# Recognition of a Streptomyces DUF4259 protein by a minibinder

The target is a DUF4259 domain-containing protein from Streptomyces.

Target sequence: MESESPFWNDLLKLRDPAWTDPTEAQQRKLTQDVRRLADALGGEIWSRAEEIAELTDMPAARETVIAHAPDRHLATLRALRAVKDAADAAADDTARKAGQIGAGYPQLGRAWNITRQAARLRWPGAVSVISPASNREPRHFEMYGGEARVAFHPEFGGWWWVATAANRKRGEAPEDVTYDTSEEAAAAAGVFLAANTDEGAST

Starting binder sequence: MKRRIEVYNSDGNRLVVEAEPETSFEELKELAEKLAAEFGLRAAELGAKRRRNANGELVRVRLFDFFNPDGSLLKESITAFVEED

The predicted pose of the binder on its target:
């Protein structure tokens, strides 16, 4: 009787889609928070920041300068550009981290609302393996009193096999050999299983 | 540079477990076996492959297949990759 797959294999399985889009309320709060952050930074980088900070005893004059000075709004606009650049940098970091731990370019593209090809160009090397178009479901079979499994190895871009023969010998695909199809890998596993049926006579 | 164990399933999902740079291959092998055991599985070294590392050097990667406690193969493919020194 075979045991079932471990729960961590299910835990590692990529959910797609991985998100629910933000609600209107969540988006409004985000916009408000971004504006608040940009206004604060704008005040700090404003060319008059020190001059305005020293007007603690002159609130009317301070309000007049702020209301009259279009450069205050330009400073906030510059801060909004910095927020945009920060978001782009954070996205690059997040995409590379996601790709390092299992996301593919199709998933990265969907998250950033770009094509898989654009994601590959934007984050080259974030994902170490390109998935082929063929069916990649593992195949398990029993033959000649043993068992084998063929599976696609994304890291190496090909099929590979492991087996346990009737005589209890274990086998695997040769070093540096991968197969273009699951059928080729299964055939190689079958040859191994057929060659290793030699159990001694019972007592 | 940190040493690492990369665990893949057949969907290409990858889990990376990092270790200190001075961690030996034998210690990484024991860590891979311990990782499988934490999920109620066993691991065995089954094969090797070559790949290029971050420096562009061709390195040998040892493969550890995860299997059921009774010795039977999983229907899913779960394989840990460990670079040789």
């Amino acid at each position: 009787m075979e045991s079932e797959s471990p729960f961590w294999n299910d835990l590692l399985k990529l959910r797609d889609p991985a998100w629910t889009d933000p609600t209107e309320a969540q988006q409004r709060k985000l916009t408000q928070d971004v504006r608040r952050l940009a206004d604060a930074l704008g005040g700090e980088i404003w060319s008059r920041a020190e001059e305005i900070a020293e007007l603690t005893d002159m609130p009317a004059a301070r309000e007049t300068v702020i209301a009259h000075a279009p450069d205050r709004h330009l400073a906030t606009l510059r801060a909004l550009r910095a927020v945009k650049d920060a978001a782009d940098a954070a996205a690059d970091d997040t995409a590379r981290k996601a790709g390092q731990i299992g996301a593919g370019y199709p998933q990265l593209g969907r998250a950033w609302n770009i094509t898989r090809q654009a994601a590959r160009l934007r984050w080259p090397g974030a994902v170490s393996v390109i998935s082929p178009a063929s069916n990649r479901e593992p195949r398990h079979f029993e033959m000649y009193g043993g068992e084998a499994r063929v599976a696609f190895h994304p890291e190496f871009g090909g099929w590979w096999w492991v087996a346990t023969a009737a005589n209890r010998k274990r086998g695997e695909a040769p070093e540096d050999v991968t197969y273009d199809t699951s059928e080729e890998a299964a055939a190689a596993a079958g040859v191994f299983l057929a060659a290793n049926t030699d159990e001694g006579a019972s007592t | 540079m940190k040493r690492r164990i990369e665990v893949y399933n057949s969907d290409g999902n990858r889990l990376v477990v990092e270790a200190e740079p001075e961690t030996s291959f034998e210690e990484l092998k024991e860590l891979a076996e311990k990782l499988a055991a934490e999920f109620g599985l066993r691991a065995a070294e089954l094969g090797a492959k070559r790949r290029r590392n971050a420096n562009g050097e061709l390195v040998r990667v040892r493969l550890f297949d995860f299997f059921n406690p009774d010795g039977s193969l999983l229907k899913e493919s779960i394989t840990a990759f460990v670079e040789e020194d």

All structures and binding outcomes described here are computed predictions, not measurements.

## 1. F66D

F66D is predicted to bind more weakly than the starting design, which remains the reference. Phe66, on the binder's fifth strand, rests against the target's Trp8, whereas the aspartate variant cannot be placed reliably on the target. A short, charged side chain is probably a poor substitute for a ring beside an indole.

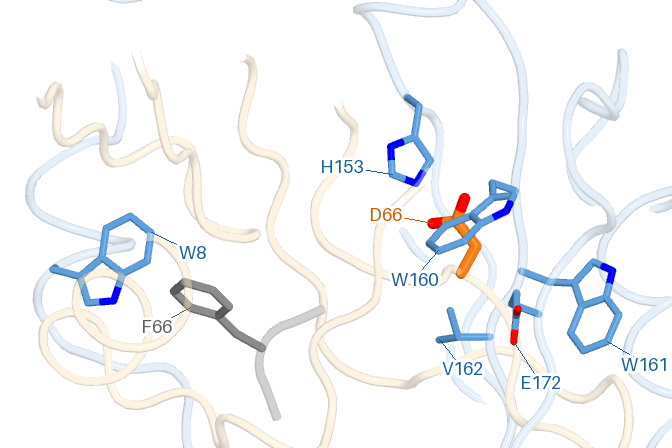
F66D laid onto the reference pose, with the old side chain in gray, the new one in orange, and target residues including Trp8 and Trp160 in blue. Each close-up shows one of several predicted models, with close polar atoms joined by dashes; the text follows the consensus of the predictions, so the two can differ.

## 2. S10K

Should S10K be made, recognition of the target is expected to stay about the same. The binder's loop residue Ser10 touches the target's Pro138, and lysine does likewise. The added length and charge find no new partner, and the mutation is not kept.

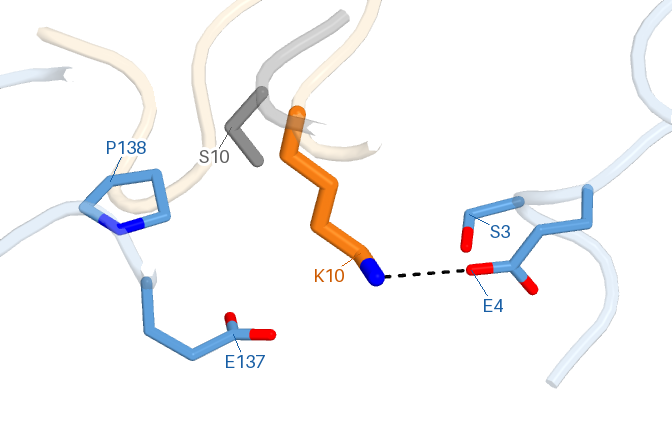
S10K near target Glu137 and Pro138, with the old binder laid onto the new pose.

## 3. R60Y

The R60Y variant's predicted affinity falls below that of the reference. Arg60, on the binder's fifth strand, lies against the target's Glu175 and forms a salt bridge with it. Tyrosine cannot supply that charge, which may be why no dependable complex emerges. Arginine stays.

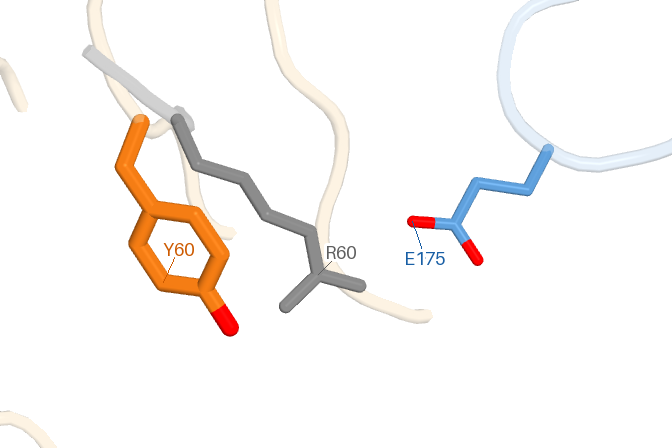
R60Y beside target Glu175.

## 4. K49R

The computed effect of K49R on binding is favorable. Lys49, on the binder's fourth strand, lies across the target's Phe156 and Trp160 and donates a hydrogen bond to the backbone of Val177. Arginine keeps both aromatic contacts, bonds to the backbone of target Pro174 instead, and also reaches Glu175 and Asp176. Its broad, positive guanidinium group plausibly suits a site where rings and acidic residues meet.

Elsewhere, binder Arg14 gains contact with target Ile101, and binder Asp65 with target Val162. This variant becomes the reference.

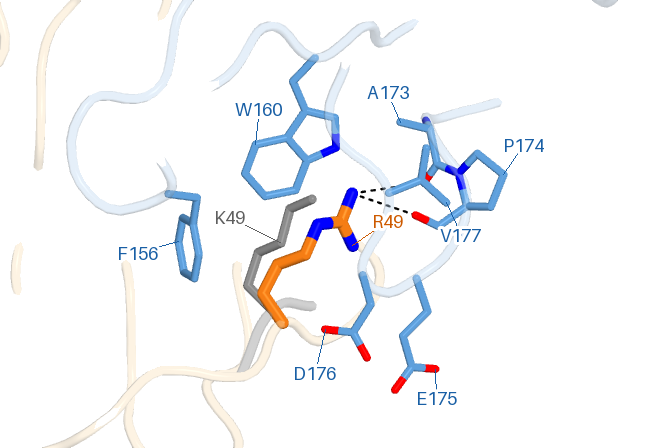
K49R among target Phe156, Trp160, Pro174, Glu175 and Asp176.

## 5. L46K

L46K is worth a look, because it greatly impairs predicted binding. The binder's loop residue Leu46 nestles against the target's Val162 and Glu172; with lysine, the model finds no convincing pose. Although a glutamate is nearby, the cost of holding a charge against valine may outweigh any attraction. Leucine is retained.

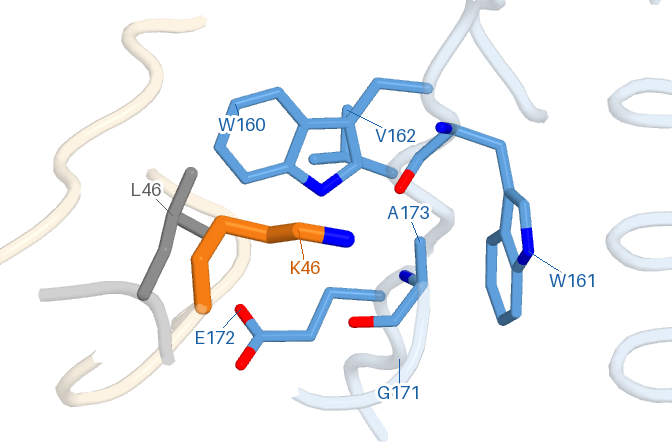
L46K laid onto the reference pose, near target Trp160, Val162 and Glu172.

## 6. L74Q

With L74Q, recognition is expected to deteriorate sharply. Leu74, in a binder loop, hydrogen-bonds through its backbone to the target's Arg149. Glutamine could in principle make the same bond, so this contact does not explain why the variant lacks a reliable pose. Perhaps the leucine side chain helps shape the loop. The reference stands.

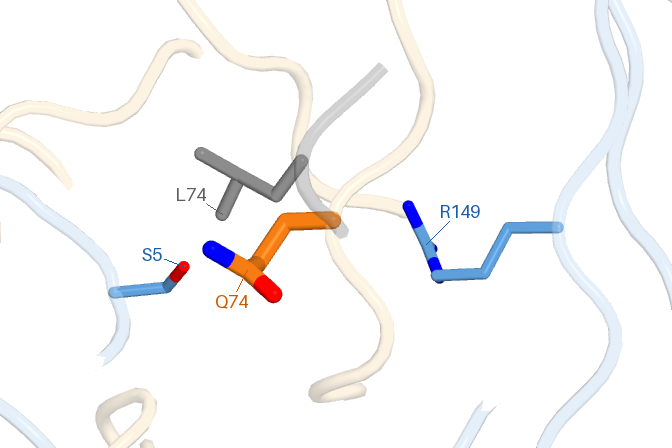
L74Q laid onto the reference pose, with target Ser5 and Arg149.

## 7. R50Y/L73W/E76Y

The modelled affinity of R50Y/L73W/E76Y sinks far below that of the reference. Beforehand, binder Arg50 forms a salt bridge with target Asp176, binder Leu73 fits against target Glu147, Ala148, Val162 and Ala163, and binder Glu76 hydrogen-bonds to target Asn9. The variant's placement is uncertain. Lost charge pairing or added bulk could be responsible, but no single mutation can be blamed, and none is kept.

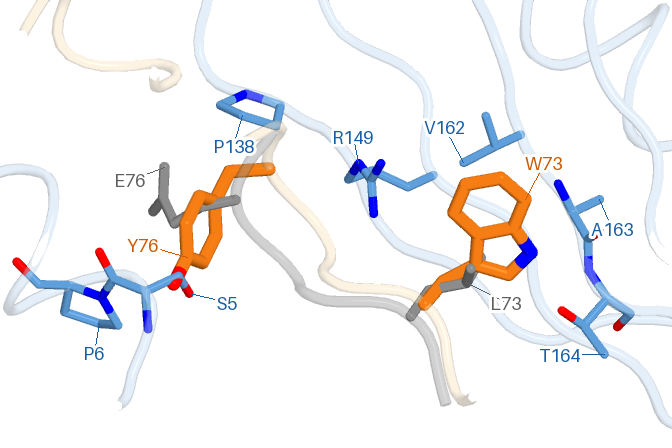
L73W/E76Y laid onto the reference pose, near target Pro138, Arg149, Val162 and Ala163.

## 8. F39I

F39I has essentially no effect on predicted binding. Phe39, in the binder's first helix, touches the target's Trp8, while isoleucine makes no lasting contact. Binder Val7 and Ile78 also part from Trp8, and binder Asp65 from target Val162. These particular contacts therefore seem to contribute little. The reference is unchanged.

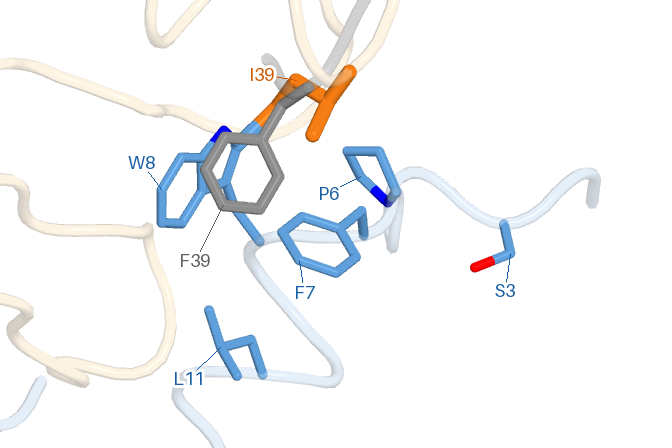
F39I near target Phe7, Trp8 and Leu11.

## 9. G40N/L46Y/E76W

The modelled effect of G40N/L46Y/E76W on binding is unfavorable. In the reference, binder Gly40 has no steady partner, Leu46 meets target Val162 and Glu172, and binder Glu76 bonds to target Asn9. No trustworthy pose results from the three substitutions. The larger rings may fit poorly, but their effects cannot be separated from that of replacing glycine. All three are dropped.

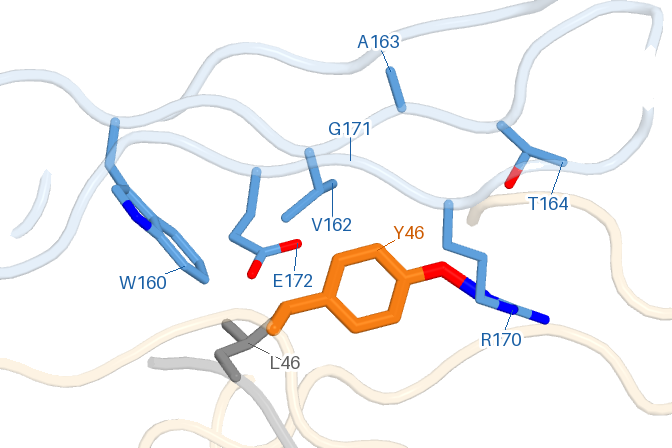
L46Y near target Val162, Arg170 and Glu172.

## 10. L73F

L73F merits attention, because it weakens predicted binding. The binder's Leu73 makes a backbone hydrogen bond to target Glu147 and fits against that residue, Ala148, Val162 and Ala163. Phenylalanine is also hydrophobic, yet leaves the complex poorly defined, suggesting that this patch selects for shape as well as nonpolar character. Leucine stays.

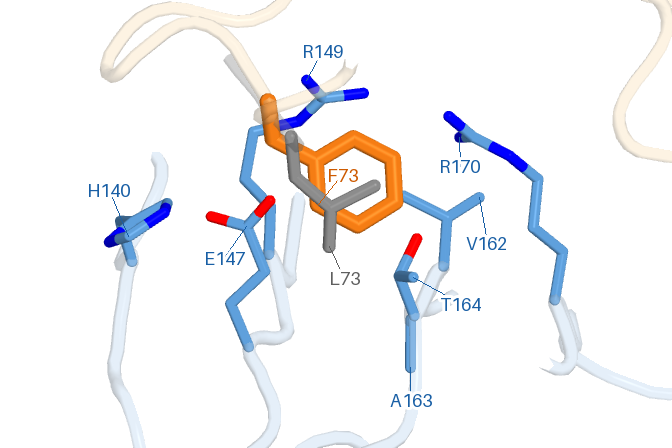
L73F near target Glu147, Val162 and Ala163.

## 11. L46A

Against the reference, L46A is computed to bind far more weakly. Alanine removes most of the binder side chain that meets target Val162 and Glu172, and no clear binding arrangement remains. Since this mutation adds neither charge nor bulk, the leucine's own packing appears to matter. It is retained.

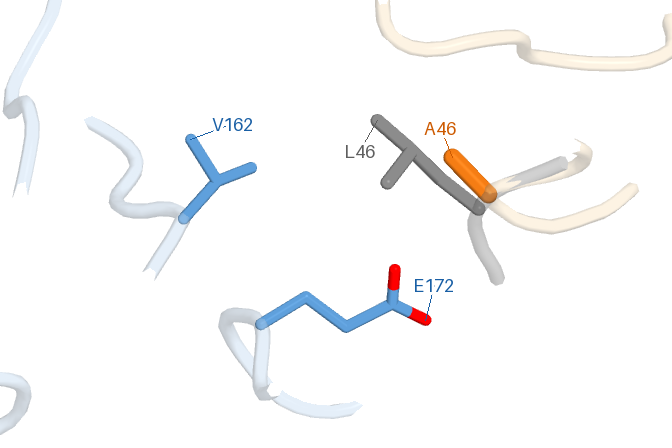
L46A laid onto the reference pose, with target Val162 and Glu172.

## 12. N9H

Should N9H be made, recognition is predicted to improve. Asn9, on the binder's first strand, touches the target's Leu12, whereas histidine has no persistent target contact. The pose shifts, separating binder Val7 from target Trp8 and costing binder Arg14 its packing and hydrogen bond with target Gln100. These losses do not explain the gain. The variant, carrying N9H/K49R, becomes the reference.

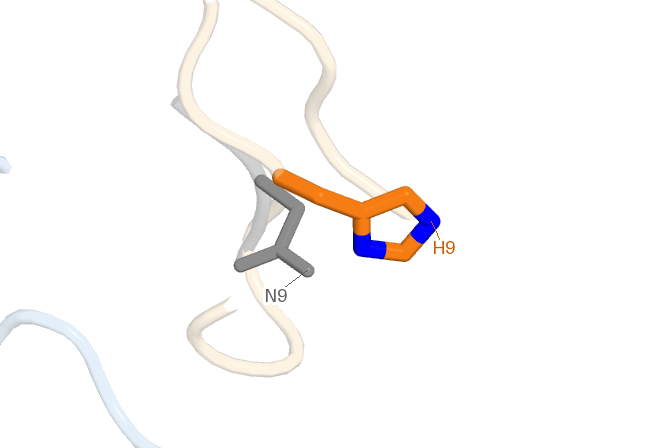
N9H with the old binder laid onto the new pose and no target residue close enough to be drawn.

## 13. A54I/L73M/K75A

The predicted affinity of A54I/L73M/K75A drops far below that of the reference. All three positions lie in binder loops: Ala54 only grazes target Ser5 and Phe7, Leu73 occupies the patch around target Ala148 and Val162, and Lys75 leans on target His140. The variant has no well-defined pose. Disturbing Leu73 would be consistent with L73F, but the other mutations may contribute. None is carried forward.

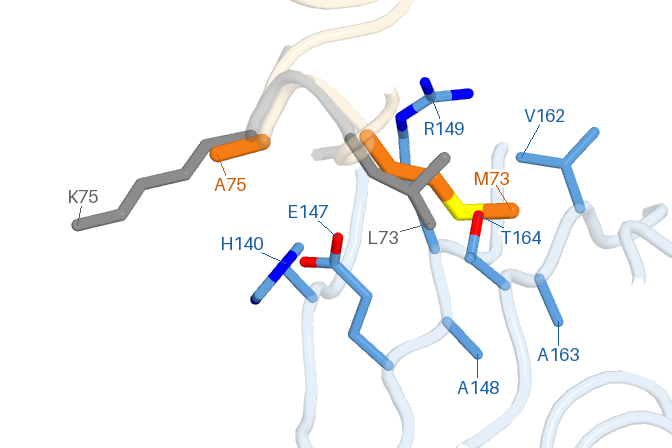
L73M/K75A laid onto the reference pose, near target His140, Glu147, Ala148 and Val162.

## 14. G47K/F67E/F81Y

G47K/F67E/F81Y has a favorable effect on computed binding. In a binder loop, Lys47 preserves glycine's backbone hydrogen bond to target Glu172 and adds packing against Glu172 and Glu175, an acidic setting that should suit it. On the fifth strand, Glu67 forms a salt bridge with target Arg170, which phenylalanine only touched. On the sixth, Tyr81 keeps the contact with target Phe156, gives up that with Glu155, and hydrogen-bonds to His153.

The pose also shifts. Binder Arg14 gains a salt bridge to target Glu155, while binder Arg51 and Leu73 lose packing against target Glu155 and Ala163, respectively. Like charges approach too: binder Glu6 nears target Glu155, and binder Arg42 nears target Arg170. Better polar matching probably outweighs these costs, though no one mutation can be credited. All three enter the reference.

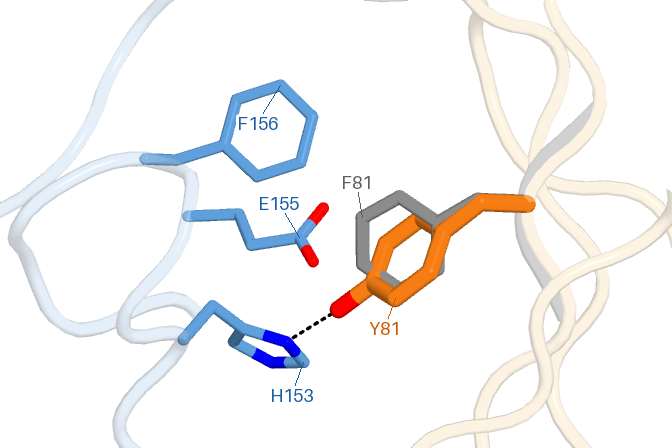
F81Y with target His153, Glu155 and Phe156, the old binder laid onto the new pose.

## 15. R52A

R52A is of interest because it impairs modelled binding. Arg52, on the binder's fourth strand, donates a hydrogen bond to the backbone of target Arg122. Alanine cannot, and touches target Pro124 instead. Binder Arg42 is no longer close to target Arg170, but that relief apparently fails to offset the lost bond. Arg52 is kept.

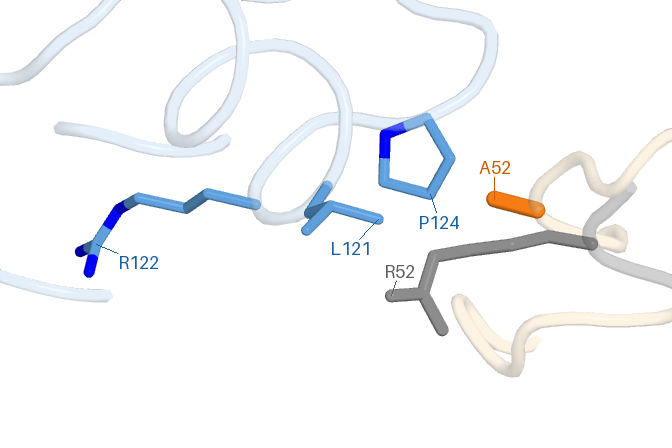
R52A beside target Leu121, Arg122 and Pro124.

## 16. L46F

Compared with the reference, L46F gives weaker predicted binding. Phenylalanine keeps leucine's contacts with target Val162 and Glu172 and adds Trp160. Elsewhere, binder Tyr8 leaves target Pro154 to touch and hydrogen-bond with Glu155, while binder Arg14 loses its salt bridge to that glutamate. The ring may alter how the binder sits, so an extra contact need not mean a better fit. Leucine stays.

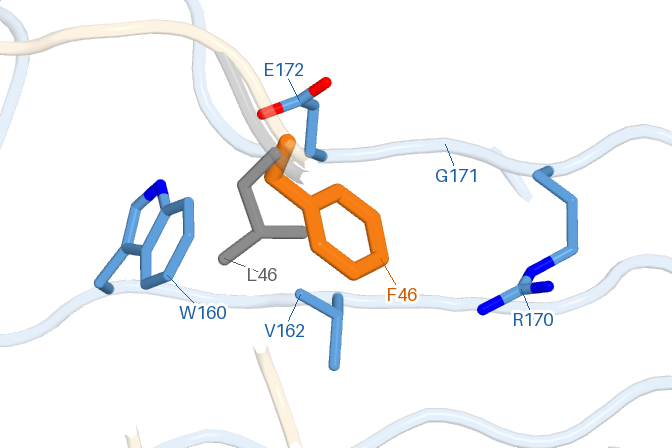
L46F among target Trp160, Val162 and Glu172.

## 17. K75R

With K75R, recognition is expected to continue much as before. The binder's Lys75 rests on target His140, while arginine only brushes Pro138, His140 and Arg149. Close packing here seems dispensable, at least when the charge is conserved. The mutation is not adopted.

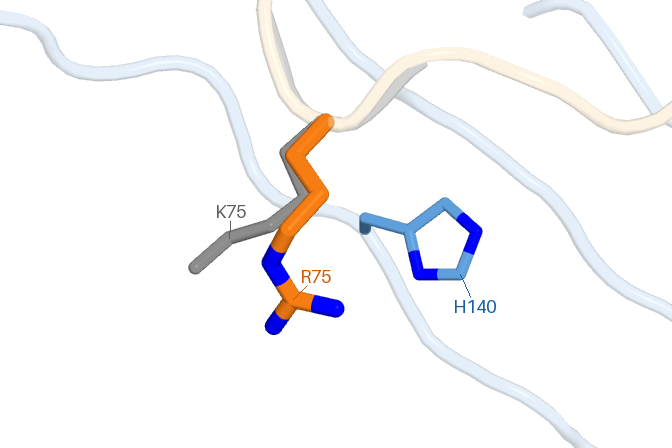
K75R beside target His140, with the old binder laid onto the new pose.

## The final design and what the target favors

The best design carries N9H/G47K/K49R/F67E/F81Y. It is predicted to bind far better than the starting design, and its interface is modelled with confidence.

Final binder sequence: MKRRIEVYHSDGNRLVVEAEPETSFEELKELAEKLAAEFGLRAAELKARRRRNANGELVRVRLFDFENPDGSLLKESITAYVEED

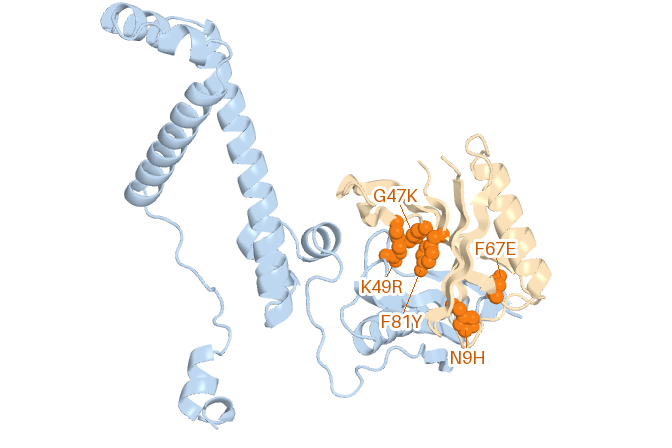
The whole final complex, with the target in pale blue, the binder in pale orange, and side chains that differ from the start as orange spheres.

The predictions favor leucine at binder positions 46 and 73, against the target strand bearing Val162. Smaller, charged and aromatic replacements all fare worse at 46, as does phenylalanine at 73. Leu74 and Phe66 are also preferred to the polar residues tried, although Phe66 has no steady target contact in the final complex.

Around these, the predictions favor matched charges and hydrogen bonds. Binder Arg49 spans target Phe156 and Trp160 while bonding to the nearby backbone, and binder Arg52 reaches the backbone of target Arg122. Binder Arg14, Lys47, Arg50 and Arg51 face the target's acidic residues, binder Asp65 and Glu67 pair with target Arg149 and Arg170, and binder Tyr81 bonds to target His153. Lys47, Glu67 and Tyr81 are supported only as a group, and His9 is favored for reasons the contacts leave open.

Binder positions 10, 39 and 75 tolerate the single mutations tried. The changes to avoid, by these predictions, are resizing the interface leucines, making them polar, and removing arginines that hold a salt bridge or hydrogen bond to the target.